Client: The target is a META domain-containing protein from Paracoccaceae, and the binder is an antibody Fv. What is the site like?

Target: MNRLLVTAVAMATLLPIGAGADEAPLSVWSIVAVSGTATENGAEIAFSADGHASGTSGCNRFSGAVSQQGDVLTLGPLASTRMACPEPLSSQEAAIFALLGQPLRVAVDLTTGSATLTAADGATLALQRRRQ

Starting antibody: VH: EVKLVESGGGLVQPGGSLKLSCAASGITINDYHMSWVRQTPEKRLEWVAYIAKGYDYSYYPDTVKGRFTISRDNAKNSLYLQMSSLRSEDTAMYYCARGGDDPFSDWGMDVWGAGTTVTVSS VL: DIQMTQSPSSLSASLGGKVTITCKASQDIAKFLAWYQHKPGKGPRLLIQYASTLQPDIPSRFTGSGSGRDYSFSISNLEPEDIAIYYCLQVYDGPTFGGGTQLEIK

Predicted structure:
Amino acid sequence: MNRLLVTAVAMATLLPIGAGADEAPLSVWSIVAVSGTATENGAEIAFSADGHASGTSGCNRFSGAVSQQGDVLTLGPLASTRMACPEPLSSQEAAIFALLGQPLRVAVDLTTGSATLTAADGATLALQRRRQ
Amino acid sequence: EVKLVESGGGLVQPGGSLKLSCAASGITINDYHMSWVRQTPEKRLEWVAYIAKGYDYSYYPDTVKGRFTISRDNAKNSLYLQMSSLRSEDTAMYYCARGGDDPFSDWGMDVWGAGTTVTVSS
Amino acid sequence: DIQMTQSPSSLSASLGGKVTITCKASQDIAKFLAWYQHKPGKGPRLLIQYASTLQPDIPSRFTGSGSGRDYSFSISNLEPEDIAIYYCLQVYDGPTFGGGTQLEIK
Repeated sequence: MNRLLVTAVAMATLLPIGAGADEAPLSVWSIVAVSGTATENGAEIAFSADGHASGTSGCNRFSGAVSQQGDVLTLGPLASTRMACPEPLSSQEAAIFALLGQPLRVAVDLTTGSATLTAADGATLALQRRRQ
Repeated sequence: EVKLVESGGGLVQPGGSLKLSCAASGITINDYHMSWVRQTPEKRLEWVAYIAKGYDYSYYPDTVKGRFTISRDNAKNSLYLQMSSLRSEDTAMYYCARGGDDPFSDWGMDVWGAGTTVTVSS
Repeated sequence: DIQMTQSPSSLSASLGGKVTITCKASQDIAKFLAWYQHKPGKGPRLLIQYASTLQPDIPSRFTGSGSGRDYSFSISNLEPEDIAIYYCLQVYDGPTFGGGTQLEIK
């Protein structure tokens, strides 16, 4: 009898509460696709228990505050480095930052370790767990 | 333990060329952003080349752009700096450095070699 | 290029004391700043990233702070092994170092 197979939500629920609350990230995710286009150069985002997000677009590094209410993830303004990016990384970065700048509905598949963040217009970030 | 070992330094005349090598052990070099940094005789540190992890993207300051080329050989797990049109102001201790691997860190260079000396003199 | 103005160029202080080094960037660098310790015959050692985040195995008597253009770095309870040159590094856009600060202990 597994009524809990339905869904898991929020990356924040994946971090060990007693051991990792003060120093370890809540979860680290590869950003594997932006609106169906596969990413390049190791794009990633990580979340910490104290409400911070950090990562890379595959070109520049970024950080900002993050909160989640229910299945909606919201990031504050992102600080990022400003190195010039060649294509396709420049367009990839712009797409990632555009999505991270708006509220995102979280769907996590615990069996595959994947997650999808979906904006109101249906655009998506596809995530794959790297580690907990 | 992670180690970076530079080699290939030496004495060279102005206008000459030199190729520096950095052998990595304890890591796969392609998984990290890599840099070359030099220390001048005046004890100034200058970043001189960067190569992105896993990608053929390199970046240089204007002082060396067009004269220096950073490259990576994944089969040898090694980083290189090809220097050409050398000038006396390129005299320095040259360090190989690895970018950090913690997504919550500022990506400063967290592992460095001990350096190799380049002297450009007539 | 982003210029980093590091002050002072040299310091002399007593064992057990406290010193503070500053770096001012020519533009806002959004805390993308690191602090390094450099001793002769060795590569530089990373102490602090993202203005204030202490690296593993670095004693808590090393601290960093700042935002925007203005950053500072302090060493308290000075020990003999702290004799070194200290540098800031911005990594916001085309990494550039401050001019360095030579610390001596009397």

Consultant: It spans several strands, neighboring loops and a little helix. Every structure and outcome here is computed, not measured. Numbering is sequential along each chain. Antibody residues are marked heavy or light; all others are the target's.

Client: In the first trial, how would heavy Y50R, G54D and Y57R fare against the starting sequence?

Consultant: Likely on par, so the parent sequence stays. Heavy Tyr50's packing against Met83 disappears, as does heavy Tyr57's hydrogen bond to the Ala84 backbone, and heavy Asp54 finds no partner. New contacts with Leu26 and Arg130 may compensate.

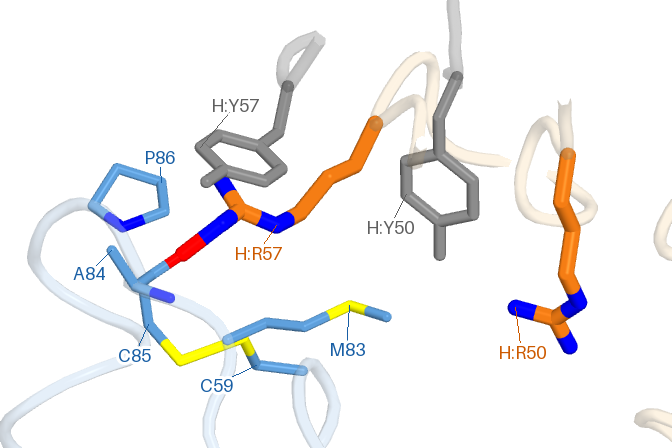
Heavy Y57R and Y50R near target Met83, Ala84 and Pro86, with old side chains gray, new ones orange and target residues blue. The close-ups each come from a single predicted structure, whose polar contacts are dashed; the text follows the consensus of the predictions, so the two can differ.

Client: Do heavy A52F and W107F with light T53R make a stronger binder or a weaker one?

Consultant: A stronger one is predicted, and it becomes the parent sequence. Heavy Ala52 makes no lasting contact, whereas phenylalanine reaches Cys59, Pro86 and Leu89. Heavy position 107 trades Arg61 for Asn60 and Met83, and light Arg53 stays clear. Covering that nonpolar patch plausibly helps, though no change is tested alone.

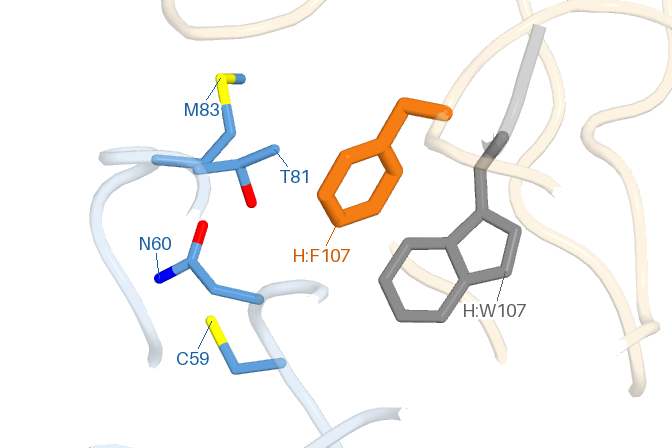
Heavy W107F near target Asn60 and Met83, with the old binder laid onto the new pose.

Client: Is the effect of heavy Y50V and F104L with light Y92Q on affinity positive, negative or null?

Consultant: Null, as modelled, so none is kept. Heavy Val50 loses Met83, and heavy Leu104 keeps Leu26 but loses Ser54. Light Gln92 preserves the backbone bond to Arg82, which needs no particular side chain. Heavy Phe52 picks up Met83, perhaps offsetting the losses.

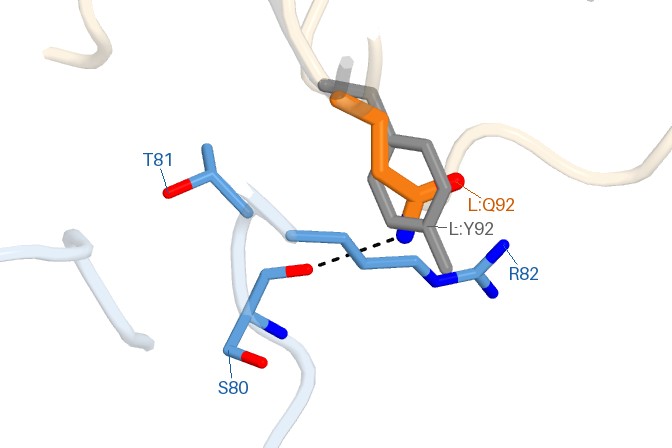
Light Y92Q beside target Ser80, Thr81 and Arg82.

Client: Would heavy Y55N, P103L and F104Y outcompete the parent sequence?

Consultant: No, that variant is expected to lose. Heavy Tyr55 bonds to Glu40 and lies against Asn41, Pro86 and Leu89; asparagine only bonds to Asn41. Heavy Leu103 loses proline's backbone bonds to Ser54 and Arg61, although heavy Tyr104 takes up the former. The pose also shifts, making blame hard to assign.

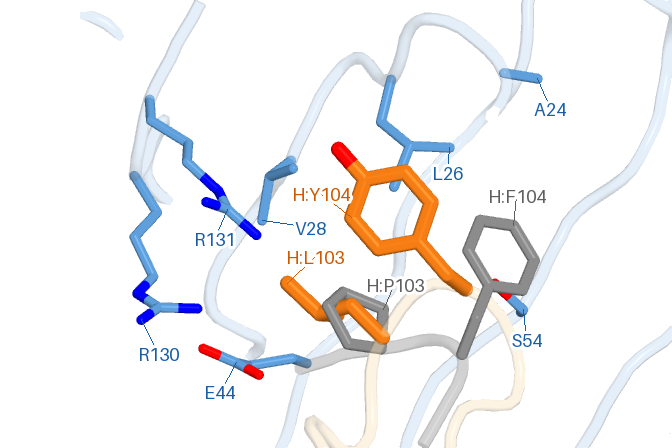
Heavy P103L and F104Y near target Leu26, Val28, Glu44 and Ser54.

Client: How would heavy F52V, G54N and Y57W fare?

Consultant: Likely worse than the parent sequence. Heavy Val52 retains Pro86 but falls short of Cys59 and Leu89, and heavy Trp57 gives up Ala84. Heavy Asn54 adds a hydrogen bond to Asn41, apparently too little to repay the lost packing.

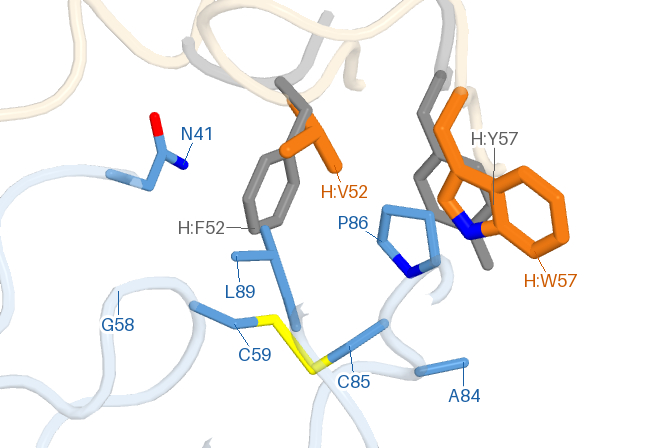
Heavy F52V and Y57W near target Cys59, Ala84, Pro86 and Leu89.

Client: Which describes heavy G99W with S105Y, stronger or weaker?

Consultant: Stronger, by prediction, and both changes carry forward. Heavy Tyr105 exchanges serine's backbone bond to Arg61 for packing on Leu26, while heavy Asp106 now bonds to Arg61 and heavy Phe104 reaches His52. Heavy Trp99, like the glycine, has no stable contact here, so any contribution from it is unexplained.

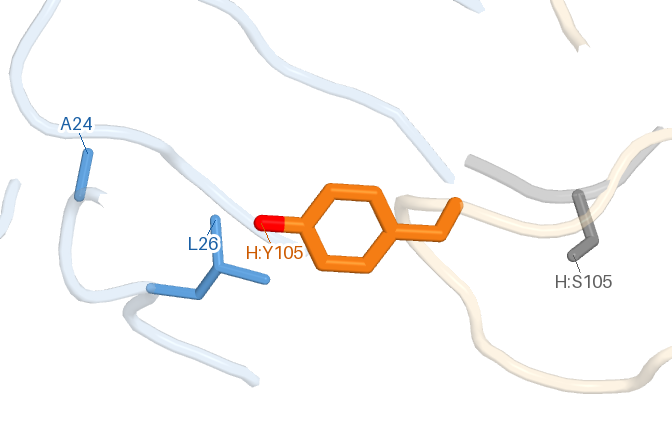
Heavy S105Y near target Ala24 and Leu26, with the old binder laid onto the new pose.

Client: What is the effect on affinity of heavy Y55S and P103H with light F32Q?

Consultant: Strongly negative, as computed. Heavy Ser55 keeps only Asn41, and light Gln32 replaces ring packing along Ala79, Ser80 and Thr81 with a bond to the Ser80 backbone. Heavy His103 leaves Glu44, Gly55 and Arg61 for Leu26 and Ser54, and the pose moves. Polar bonds seem poor substitutes for those broad aromatic surfaces.

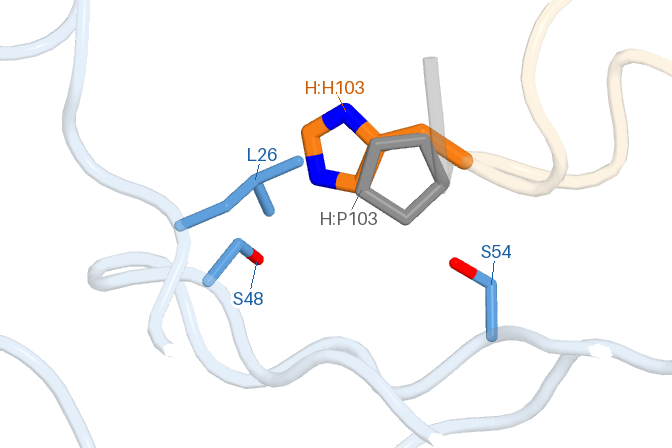
Heavy P103H near target Leu26, Ser48 and Ser54, with the old binder laid onto the new pose.

Client: Would heavy Y59G with Y105V outcompete the parent sequence?

Consultant: No, it is predicted to lose. Heavy Tyr59 rests on Met83 and heavy Tyr105 on Leu26, and neither smaller replacement reaches its partner. Uncovering those hydrophobic side chains probably accounts for the cost.

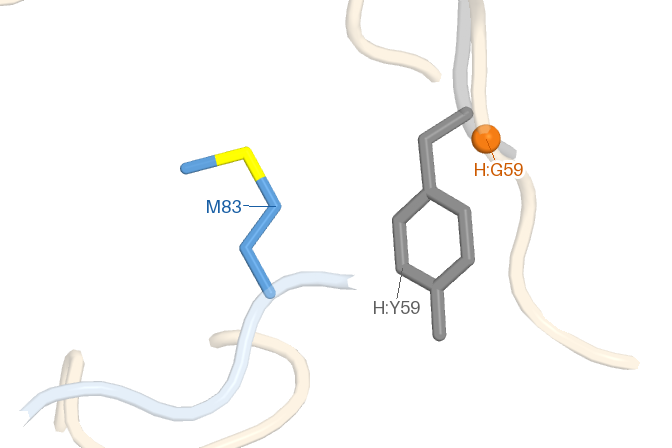
Heavy Y59G beside target Met83.

Client: Were the binder to carry heavy D102Q and P103Y, how would it fare?

Consultant: Likely far worse than the parent sequence. Heavy Gln102 preserves the backbone bond to Arg61, but heavy Tyr103 abandons Glu44, Gly55 and Arg61 for Leu26 and Ala46, and heavy Tyr105 loses Leu26. Proline restricts the backbone and may hold this loop in a shape that suits the strands.

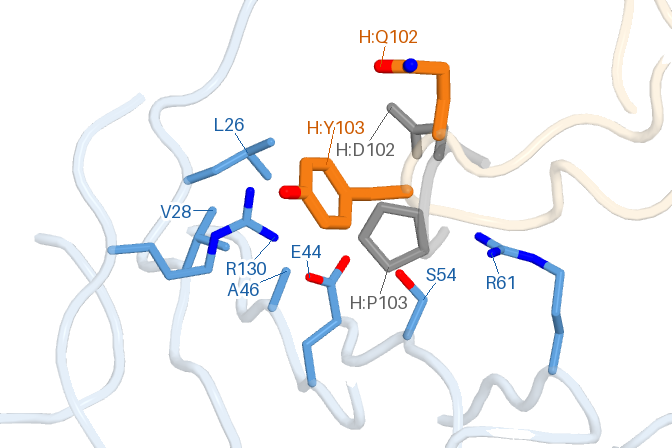
Heavy P103Y and D102Q near target Leu26, Ala46 and Arg61, with the old binder laid onto the new pose.

Client: Is the binder stronger or weaker with heavy G54R and D106Q plus light P95F?

Consultant: Stronger, as modelled, giving a new parent sequence. Heavy Gln106 keeps the backbone bond to Arg61, packs against that residue and bonds to the Gly55 backbone, while heavy Asp102 and Pro103 release their bonds there. The longer, neutral side chain may bridge this surface better. Heavy Arg54 and light Phe95 only graze Asn41 and Met83 respectively, but could share the credit.

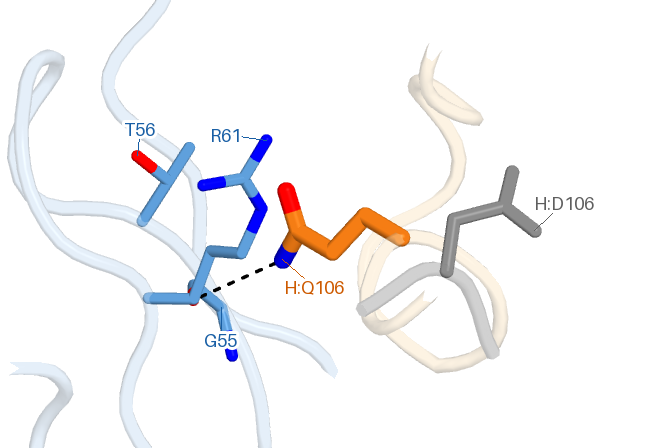
Heavy D106Q beside target Gly55, Thr56 and Arg61.

Client: Is the effect of heavy R54T with F104M positive, negative or null?

Consultant: Negative, by prediction. Heavy Thr54 gains a bond to Asn41, and heavy Met104 retains phenylalanine's partners, including Leu26, Ala46 and His52, so these contacts hardly explain it. Heavy Gln106 does lose its Gly55 bond, which may matter.

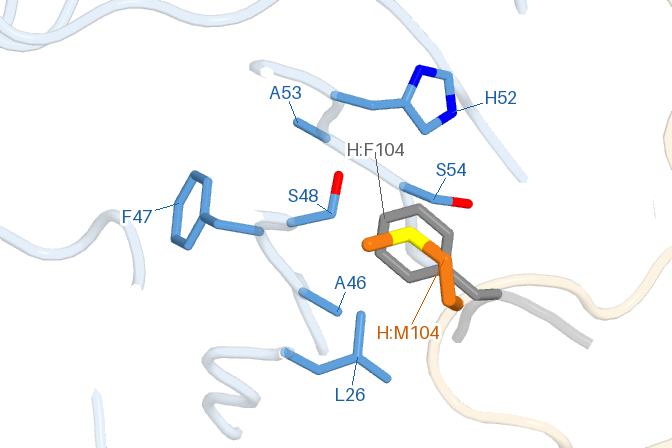
Heavy F104M among target Leu26, Ala46, His52 and Ser54.

Client: Would heavy D102I and F104I with light F32Y outcompete the parent sequence?

Consultant: No, the expectation is that it loses. Heavy position 102 is out of contact either way, and light Tyr32 keeps its packing while adding bonds to Ser63 and Ala79. Heavy Ile104 holds only Leu26 from phenylalanine's broad patch, a possible cause that this trial cannot isolate.

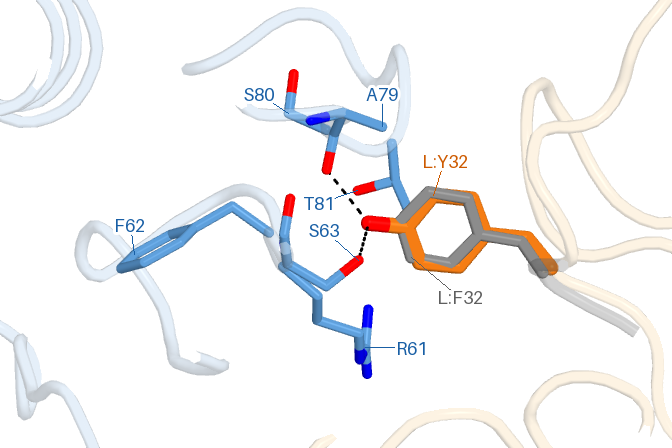
Light F32Y near target Ser63, Ala79, Ser80 and Thr81.

Client: How would heavy Y59H and F104Y with light Y92F fare?

Consultant: Likely on par, so the parent sequence stands. Heavy His59 preserves the contacts with Met83 and Ala84, as light Phe92 does with Ser80 and Arg82. Heavy Tyr104 also holds only Leu26, so losing the wider patch is not always costly; new packing elsewhere on Ser54 and Phe62 may compensate.

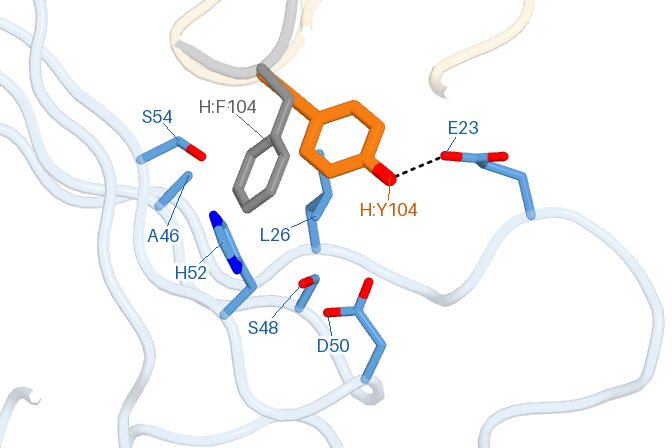
Heavy F104Y near target Leu26, Ala46, His52 and Ser54.

Client: Does heavy Q106K with light F32I give a stronger binder or a weaker one?

Consultant: A weaker one, as computed. Heavy Lys106 gains a salt bridge to Glu44 but loses the Gly55 bond and puts positive charge near Arg61. Light Ile32 keeps the same partners, yet light Tyr50 loses its Ser63 bond and light Tyr92 its Ser80 packing. Those costs may outweigh the salt bridge.

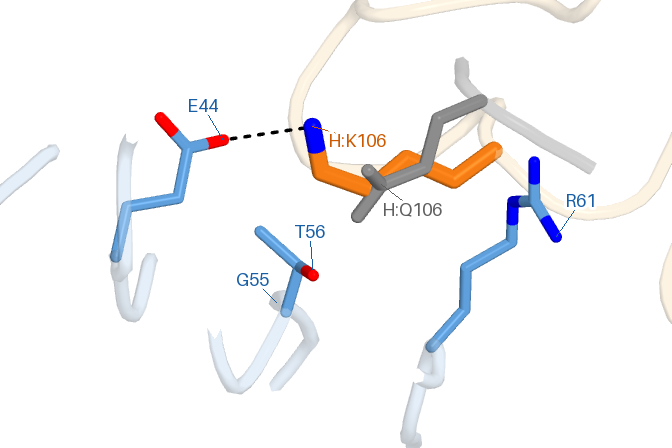
Heavy Q106K near target Glu44, Gly55, Thr56 and Arg61.

Client: Which design comes out best overall?

Consultant: The one carrying heavy A52F, G54R, G99W, S105Y, D106Q and W107F with light T53R and P95F. It is predicted to bind far better than the start, with a confidently modelled interface.

Final antibody: VH: EVKLVESGGGLVQPGGSLKLSCAASGITINDYHMSWVRQTPEKRLEWVAYIFKRYDYSYYPDTVKGRFTISRDNAKNSLYLQMSSLRSEDTAMYYCARWGDDPFYQFGMDVWGAGTTVTVSS VL: DIQMTQSPSSLSASLGGKVTITCKASQDIAKFLAWYQHKPGKGPRLLIQYASRLQPDIPSRFTGSGSGRDYSFSISNLEPEDIAIYYCLQVYDGFTFGGGTQLEIK

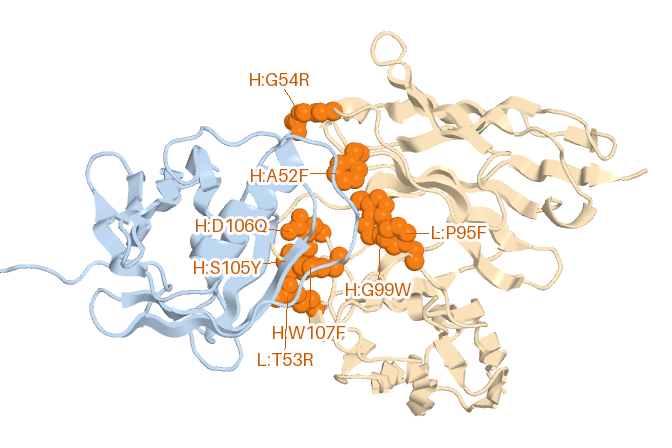
The whole final complex, target pale blue and binder pale orange, with side chains that differ from the start as orange spheres.

Client: So what does this target want from a binder?

Consultant: The predictions favor aromatic rings at heavy positions 52, 55, 57 and 59, covering Cys59 and the largely nonpolar stretch from Met83 to Leu89. Across the strands, they favor heavy Pro103, heavy Phe104 near Leu26 and His52, and neutral heavy Gln106 bonding to Gly55, with heavy Trp99 and Phe107 against Arg61. Light Phe32 and Tyr92 hold the loop from Ala79 to Arg82.

Light position 92 appears tolerant while its backbone bond survives. Heavy position 59 accepts histidine, and heavy position 104 accepts leucine or tyrosine in some combinations. The predictions discourage replacing heavy Pro103 or light Phe32, or putting small side chains at heavy positions 52, 55 and 59, even when a hydrogen bond is gained. Because the changes come in groups, each of these preferences remains an inference.